# Reshaping a minibinder for a Fis family regulator

The target is a Fis family transcriptional regulator from *Comamonas*, or possibly one domain of it. Its binding site is largely helical, with a nonpolar stretch flanked by charged side chains.

Target sequence: MSRRHFYQQPRQHGRNPLMVFNQHNSKLTPAEVAETMGSLRTAFAHMREGVATHNEYVVLHSSMLIAQEIEQMGVVRGLQEHITAALQACASYQERSGYAENWVPSDIHFHELDALGAMLDLHEYQLQQLTAREVHLAAQRLVARTKSAGGDVYQADNSMTTLTPHKQEQRKRA

Starting binder, 63 residues: MTKEELEELKKELKELPGELFGDDDEFIDEFDESDLEALADIYSSLSSPFRKIAKRIRERLKK

In silico complex, binder last:
């Protein structure tokens, strides 16, 4: 008793057929998703081991903020509670670990590991559902949202030339 | 970088999307140099196609 089926899967709605034919240059391929997740899981493993660099934390945290933008775009939904828990874990870990040149990676708590580990699996699922355009839009939304709120987006690289709220504390070590 | 160079970079980024960004990328219109640096950093943390875009942005920002 098959009832009303959809002739197109909603998660594949709107994808440019030429980009699909041109393979993976404009879409996230499984290999591109795995490459992105590999970097995140390496950072996560170093946090678990107590040896994450500040840049590794920034990469992970930025990805959790991107996950929130993807959730709000509505392409993949229902993850907000996991996203909130992961972002709270990031905030607590960062508060203990410091900033920039004052960075000393903290021991991470078990509930923080659980929250981040779970969200990494869910973020991989998000990326598997998106086109490259949707990821670009999520990144732009994050930059715009942070700018509108009067803050700065964390830098994924060691370049600390932009205004980030947490990096401004490096000259106030007391 | 000058305002003219910044606007040229923004135009270039908006034109990349024949396939990627589309005409709906109004967010870029309001970005300054630090916003574009942040965008490049986010793109650098992603897969290879995004890193190429980040490299292009940094080249134009003299990074």
């Amino acid at each position: 008793m098959s009832r009303r089926h959809f002739y197109q899967q909603p998660r594949q709605h709107g994808r440019n057929p030429l980009m699909v034919f041109n393979q993976h240059n404009s879409k996230l391929t499984p290999a591109e998703v795995a490459e992105t997740m590999g970097s995140l899981r390496t950072a996560f493993a170093h946090m678990r081991e107590g040896v994450a660099t500040h840049n590794e934390y920034v990469v992970l945290h930025s990805s959790m903020l991107i996950a929130q933008e993807i959730e709000q775009m509505g392409v993949v939904r229902g993850l907000q509670e996991h996203i909130t828990a992961a972002l709270q874990a990031c905030a607590s870990y960062q508060e203990r670990s410091g900033y920039a040149e004052n960075w000393v990676p903290s021991d991470i708590h078990f509930h923080e590991l659980d929250a981040l580990g779970a969200m990494l699996d869910l973020h991989e699922y998000q990326l598997q559902q998106l086109t490259a355009r949707e990821v670009h839009l999520a990144a732009q939304r994050l930059v715009a949202r942070t700018k509108s709120a009067g803050g700065d987006v964390y830098q994924a690289d060691n370049s600390m030339t932009t205004l980030t709220p947490h990096k401004q504390e490096q000259r106030k070590r007391a | 970088m000058t305002k003219e160079e910044l606007e040229e970079l923004k135009k270039e980024l908006k034109e990349l999307p024949g396939e990627l960004f589309g005409d709906d990328d109004e967010f870029i219109d309001e970005f300054d140099e630090s916003d574009l640096e942040a965008l490049a950093d986010i793109y650098s943390s992603l897969s290879s196609p995004f890193r190429k875009i980040a490299k292009r942005i940094r080249e134009r920002l003299k990074k």

Every structure and binding outcome here comes from computation, not experiment.

At the start, binder Phe27 and Phe31, in the loop before helix 2, lie against the target between Gln140 and Ala144. Binder Asp32 and Asp35 form salt bridges with target Lys147. Binder Leu39, Ile42 and Tyr43, on helix 2, gather around target Ala139. On binder helix 3, Phe50 covers target Ala132, Val135 and His136, while Arg51 pairs with target Glu35.

Each round alters the incumbent, the best design so far, and is judged against it. Changes carry forward only when a variant becomes the incumbent.

## Round 1: F21Q and F31Y

Once F21Q and F31Y are made, the predicted interaction is undermined. Binder Phe21, on helix 1, only grazes target Arg133, whereas binder Phe31 rests against target Gln140, Val143 and Ala144. A hydroxyl may suit that largely nonpolar patch poorly, but the variant cannot be placed reliably, and neither change is isolated.

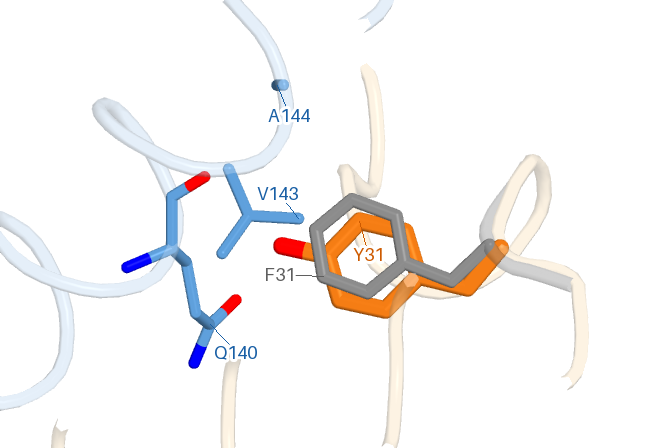
F31Y overlaid on the earlier pose near target Gln140, Val143 and Ala144, with the old side chain gray, the new one orange and target residues blue. Here and below, any dashes link polar atoms that lie close in one sampled model; the description keeps to bonds found in a majority of the models.

## Round 2: I28N and E37Q

The variant with I28N and E37Q is predicted to bind about as well as the incumbent. Binder loop residue 28 loses its contact with target Gln140, and position 37 on helix 2 has no lasting contact in either form. Ile28 therefore seems dispensable.

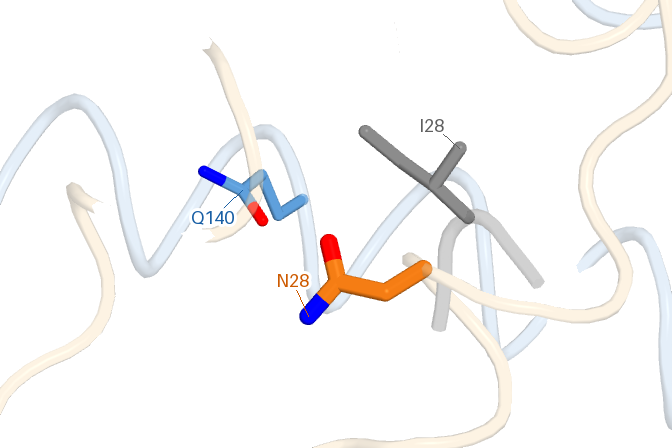
I28N beside target Gln140.

## Round 3: A38H and S47N

The computed effect of A38H and S47N is strongly favorable, and this variant becomes the incumbent. On binder helix 2, Ala38 hardly reaches target Val143 and Val153, while the larger histidine lies against target Val143, Thr146 and Tyr154, plausibly filling unused space.

In the following loop, Asn47 keeps serine's contact with target Glu32, loses a backbone hydrogen bond to target Thr36 and reaches target Glu35. The pose shifts, and binder Ser48 gains another hydrogen bond to that glutamate. Either change could drive the gain.

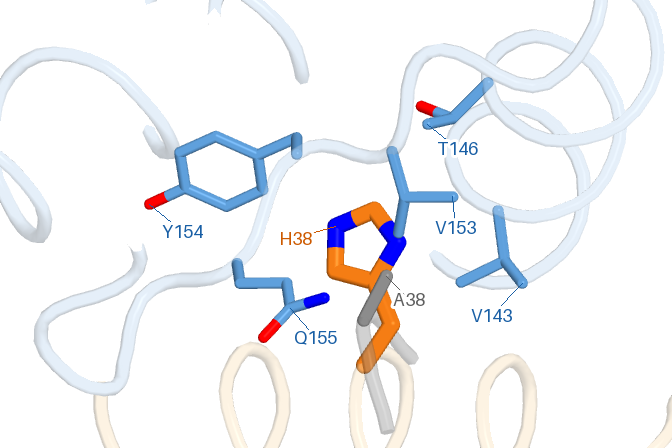
A38H among target Val143, Thr146, Val153 and Tyr154.

## Round 4: L16I and N47P

L16I and N47P likely make a looser binder. Ile16 on helix 1 finds new contacts with target Leu18 and Phe21. However, binder Pro47 trades target Glu35 for Leu28, and binder Ser48 loses its backbone hydrogen bond to the glutamate. Proline's rigidity may distort this turn.

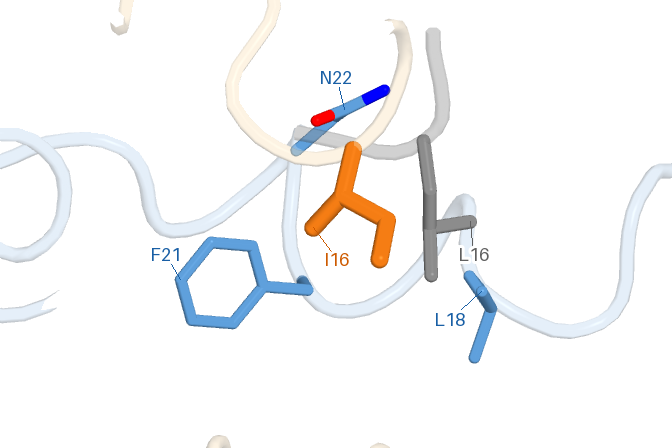
L16I near target Leu18, Phe21 and Asn22, with the old binder overlaid on the new pose.

## Round 5: L20R and F50Y

Checked in silico, L20R with F50Y looks like a large downgrade. On binder helix 1, Arg20 still meets target His24 but lacks leucine's backbone hydrogen bond to target Arg133. Binder Tyr50 hydrogen-bonds to the backbone of target Ala132, yet retains close packing only with target Val135. The new bond may not repay the lost contacts.

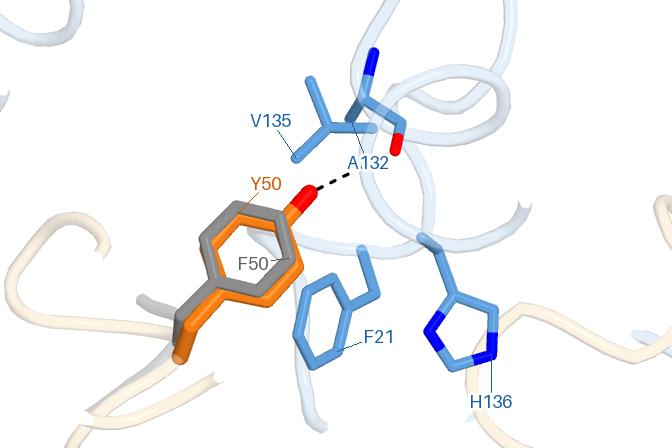
F50Y beside target Ala132, Val135 and His136.

## Round 6: G18W and F31T

Predicted affinity following G18W and F31T turns out far lower. Gly18 on binder helix 1 has no stable target contact, and threonine is probably a poor substitute for the Phe31 ring against target Val143 and Ala144. Without a dependable pose, harm from the bulky tryptophan remains possible too.

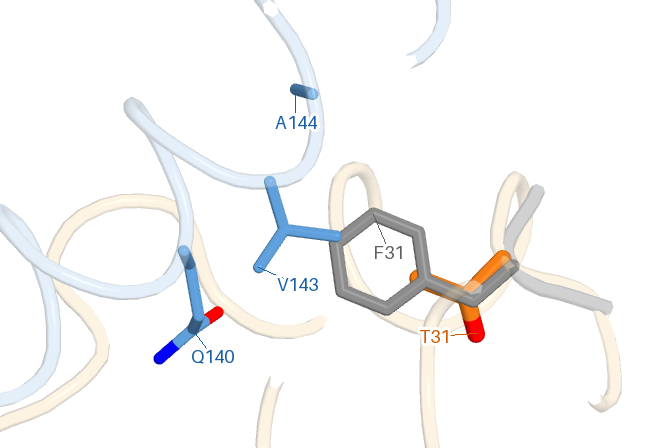
F31T overlaid on the earlier pose near target Gln140, Val143 and Ala144.

## Round 7: F31L and D35Q

Once F31L and D35Q are made, the modelled interaction is severely undermined. Binder Leu31 merely brushes target Val143. Neutral Gln35 still touches target Lys147 but cannot form a salt bridge, and binder Asp32 loses its bridge as well. Both lost packing and lost charge pairing probably contribute.

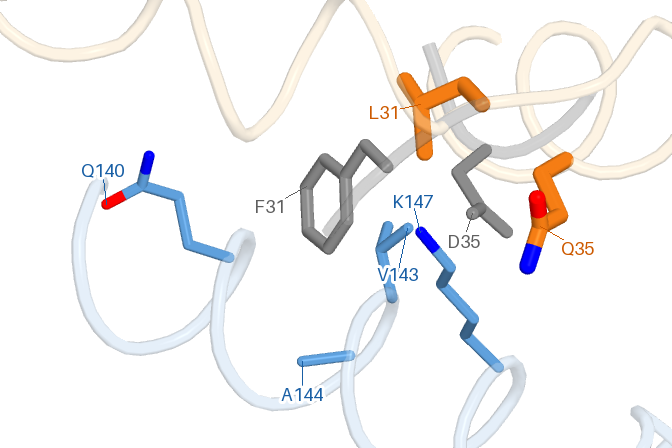
F31L and D35Q near target Val143, Ala144 and Lys147.

## Round 8: F27S and F50Y

The variant with F27S and F50Y is a weaker binder in the prediction. Binder Phe27 spans target Gln140, Arg141 and Ala144, whereas the small serine only skims the alanine. Binder Tyr50 again gains a hydrogen bond to the target backbone and loses target His136, suggesting that its hydroxyl displaces the ring.

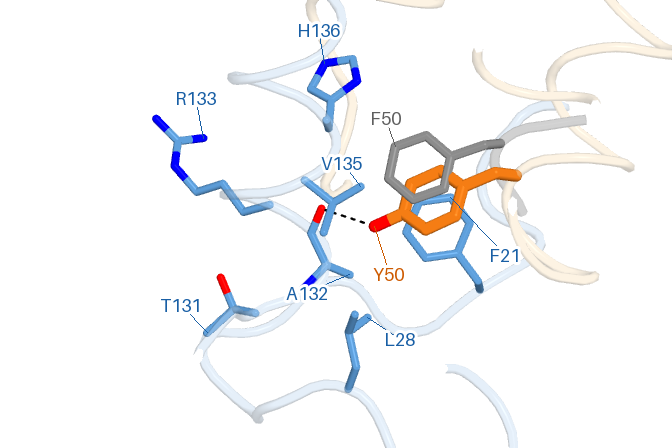
F50Y among target Ala132, Arg133, Val135 and His136.

## Round 9: N47V and R51K

The computed effect of N47V and R51K is unfavorable. Binder Lys51 preserves the salt bridge to target Glu35. Binder Val47 loses contact with that glutamate and, like the original serine, makes a backbone hydrogen bond to target Thr36. Polar asparagine may suit this acidic patch better.

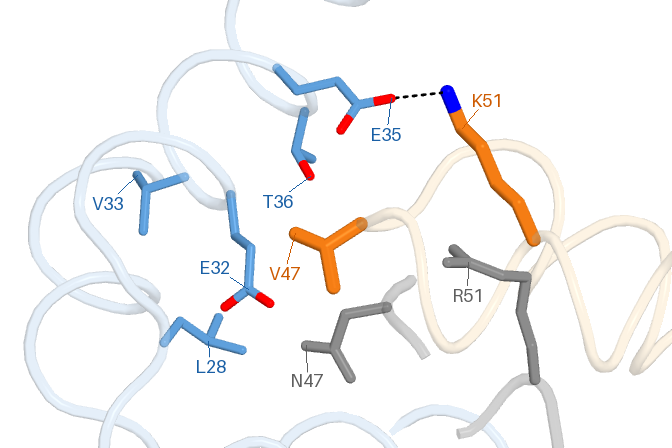
N47V and R51K near target Glu32, Glu35 and Thr36.

## Round 10: H38E and F50I

H38E and F50I likely make a far looser binder. The pair removes two binder rings, one against target Val143, Thr146 and Tyr154, the other against target Ala132, Val135 and His136. Weakening both patches could explain the result, although no trustworthy pose shows the new contacts.

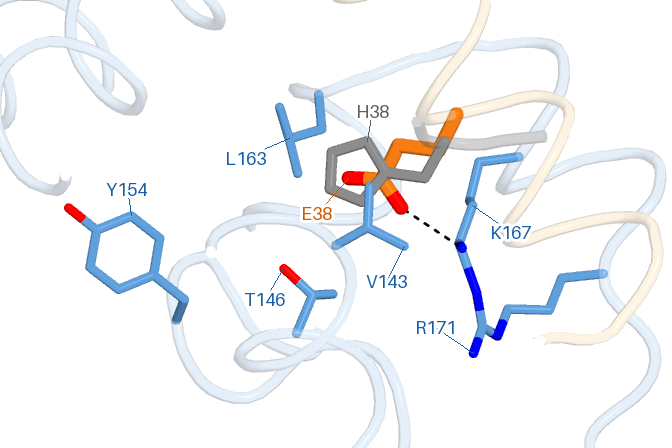
H38E with target Val143, Thr146 and Tyr154.

## Round 11: L46S and N47M

In silico, L46S with N47M looks like a major downgrade. At the end of binder helix 2, Ser46 retains leucine's backbone hydrogen bond to target Thr36. Binder Met47 leaves target Glu32 and Glu35 for nonpolar Val135, and binder Ser48 loses its backbone bond to target Glu35. Disruption of this polar network is a plausible cause.

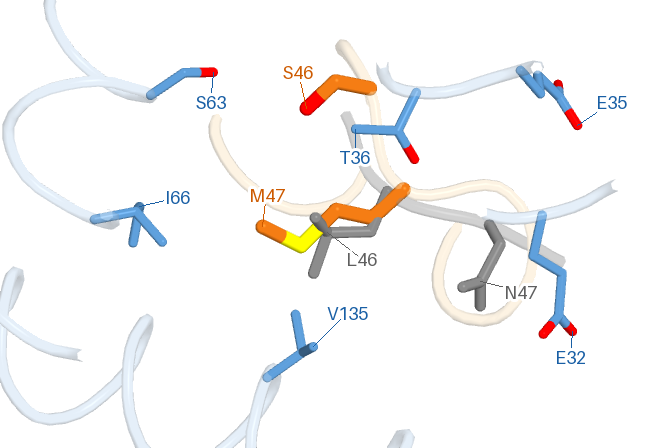
L46S and N47M among target Glu32, Glu35, Thr36 and Val135.

## Round 12: N47H and P49R

Computed affinity following N47H and P49R is far lower. Binder Asn47 meets target Glu32 and Glu35, while binder Pro49 scarcely reaches the former but may shape the start of helix 3. The variant's placement is too uncertain for contacts to explain the loss.

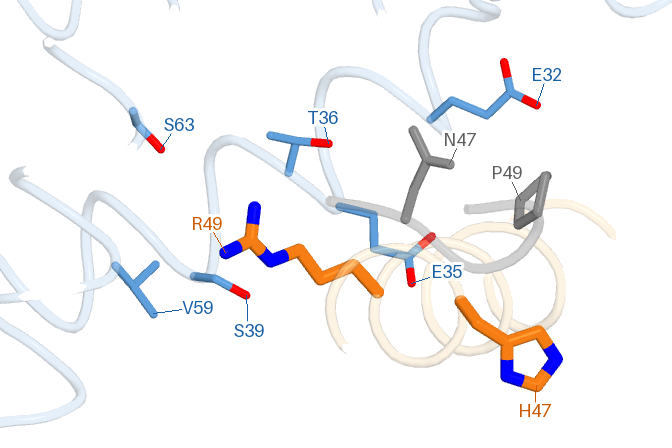
N47H and P49R overlaid on the earlier pose near target Glu32, Glu35 and Thr36.

## Round 13: D24V and Y43M

Once D24V and Y43M are made, the predicted interaction is greatly weakened. Binder loop residue Asp24 only grazes target Leu137, but binder Tyr43 touches target Ala139 and hydrogen-bonds to target His136. Methionine lacks both ring and hydroxyl, making it the likelier cause, though no reliable pose confirms this.

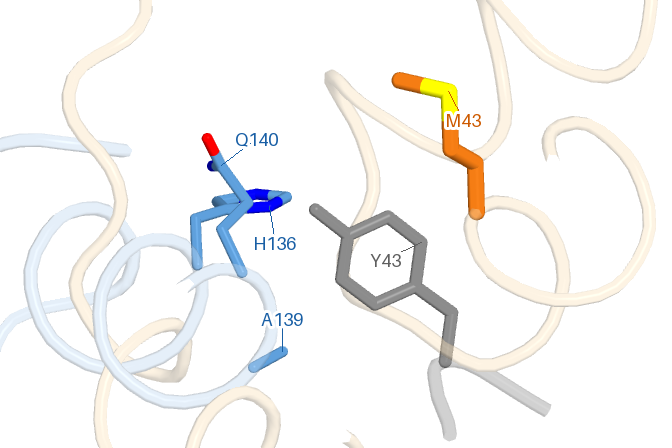
Y43M overlaid on the earlier pose near target His136, Ala139 and Gln140.

## Round 14: P17F and G18Q

The variant with P17F and G18Q is predicted to be a far stronger binder and becomes the incumbent. On binder helix 1, Pro17 touches target His24, whereas Phe17 lies against target His136. Gln18, like glycine, has no lasting target contact.

As the pose shifts, binder Phe21 gains target Ala132 and His136, and binder Asp25 gains target Leu137. Binder Tyr43 loses its packing against the histidine but keeps the hydrogen bond. Added aromatic contact may explain the gain, and replacing proline and glycine may also steady the helix.

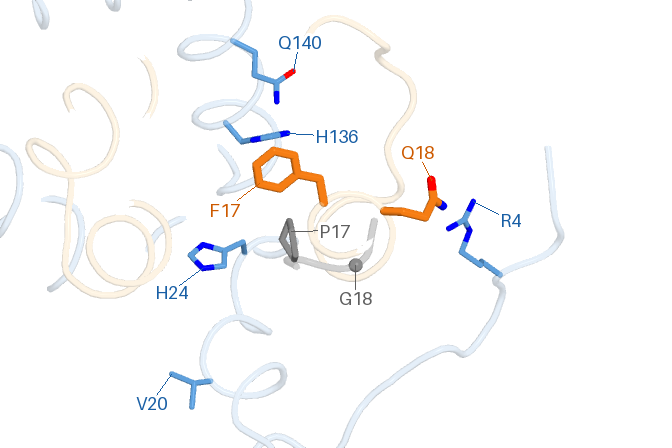
P17F and G18Q with target His24, His136 and Gln140.

## Round 15: L20F and F31L

The modelled effect of L20F and F31L is unfavorable. Binder residue 20 only skims target His24 in either form. Binder Leu31 again loses target Ala144 and hardly reaches Val143. Because Asp35 is retained this time, the result adds evidence that the Phe31 ring itself matters.

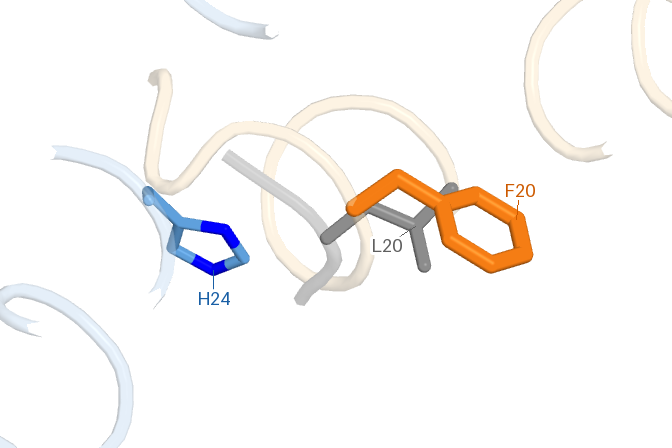
L20F near target His24, with the old binder overlaid on the new pose.

## Round 16: Y43W and R51A

Y43W and R51A are expected to make a much looser binder. Tryptophan is bulkier than binder Tyr43 and lacks its hydroxyl for bonding to target His136. Alanine cannot replace the salt bridge from binder Arg51 to target Glu35. The variant has no credible pose, so the cause remains uncertain.

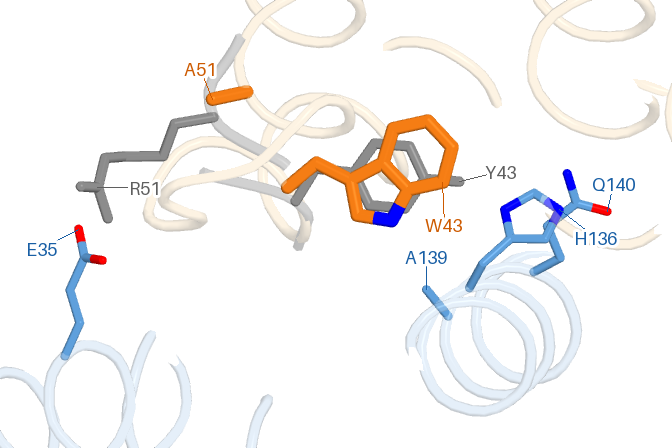
Y43W and R51A overlaid on the earlier pose near target Glu35, His136 and Ala139.

## Round 17: Y43T and F50T

Checked in silico, Y43T with F50T looks like a steep downgrade. Binder Thr43 loses the hydrogen bond to target His136 and only brushes target Ala139. Binder Thr50 keeps the histidine contact but loses target Ala132 and Val135. Threonines appear too short to replace these rings.

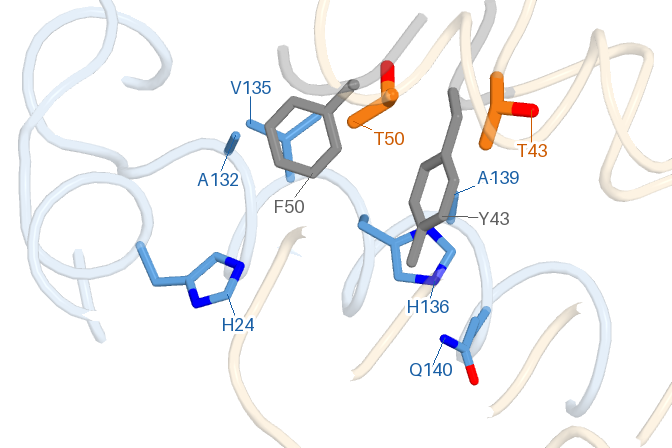
Y43T and F50T near target Ala132, Val135, His136 and Ala139.

## Round 18: F27L and R51M

Predicted affinity following F27L and R51M is about unchanged, so the incumbent stays. Binder Leu27 preserves the contacts with target Gln140, Arg141 and Ala144 that serine could not, suggesting that nonpolar bulk suffices. Binder Met51 gives up the salt bridge to target Glu35 at little apparent cost, which points toward N47V and Y43W as the liabilities in rounds 9 and 16.

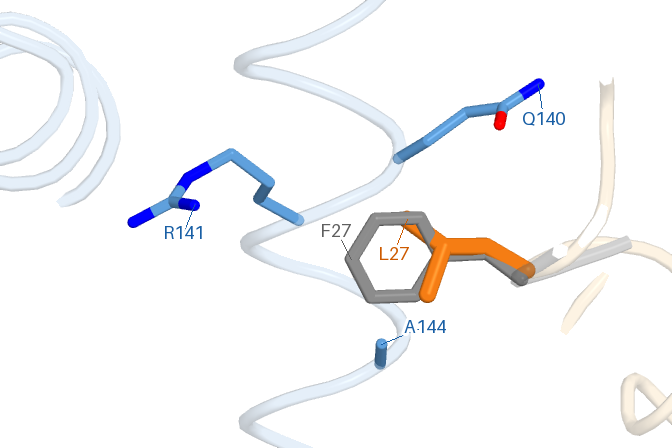
F27L against target Gln140, Arg141 and Ala144.

## The design with P17F, G18Q, A38H and S47N

The best design comes from round 14, retains the round 3 changes, and is predicted to bind far better than the start, with a confidently modelled interface.

Final sequence: MTKEELEELKKELKELFQELFGDDDEFIDEFDESDLEHLADIYSSLNSPFRKIAKRIRERLKK

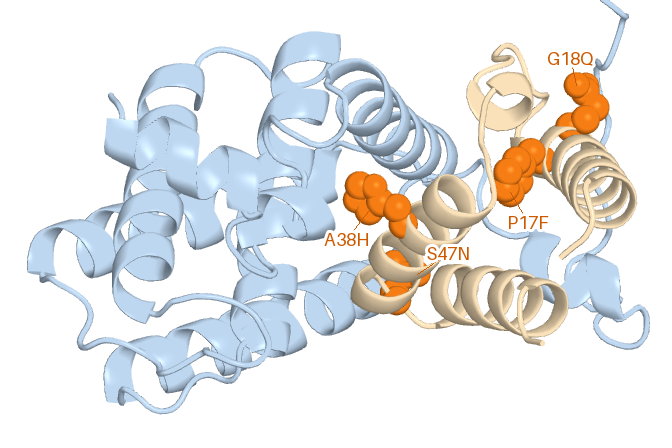
The final complex, with the target pale blue, the binder pale orange and side chains that differ from the start as orange spheres.

## What this target wants from a binder

The predictions favor rings and nonpolar side chains along the target's helical face from Ala132 to Lys147. Binder Phe17, Phe21 and Phe50 cluster around target His136, to which binder Tyr43 hydrogen-bonds. Binder Phe31 and His38 flank target Val143, and position 27 appears to accept leucine as well as phenylalanine. Binder Leu39 and Ile42 cover the middle, although neither is varied.

At the edges, the favored designs use polar partners: binder Asp32 and Asp35 for target Lys147, and binder Asn47 and Ser48 for the acidic patch at target Glu32 and Glu35. Binder Ile28 and Arg51 seem less important.

The predictions disfavor variants that replace binder Phe31, Tyr43 or Phe50, even with another aromatic residue, shrink position 27 to serine, or exchange Asn47 for proline, valine, methionine or histidine. Since all changes come in pairs, each of these single-position preferences remains an inference.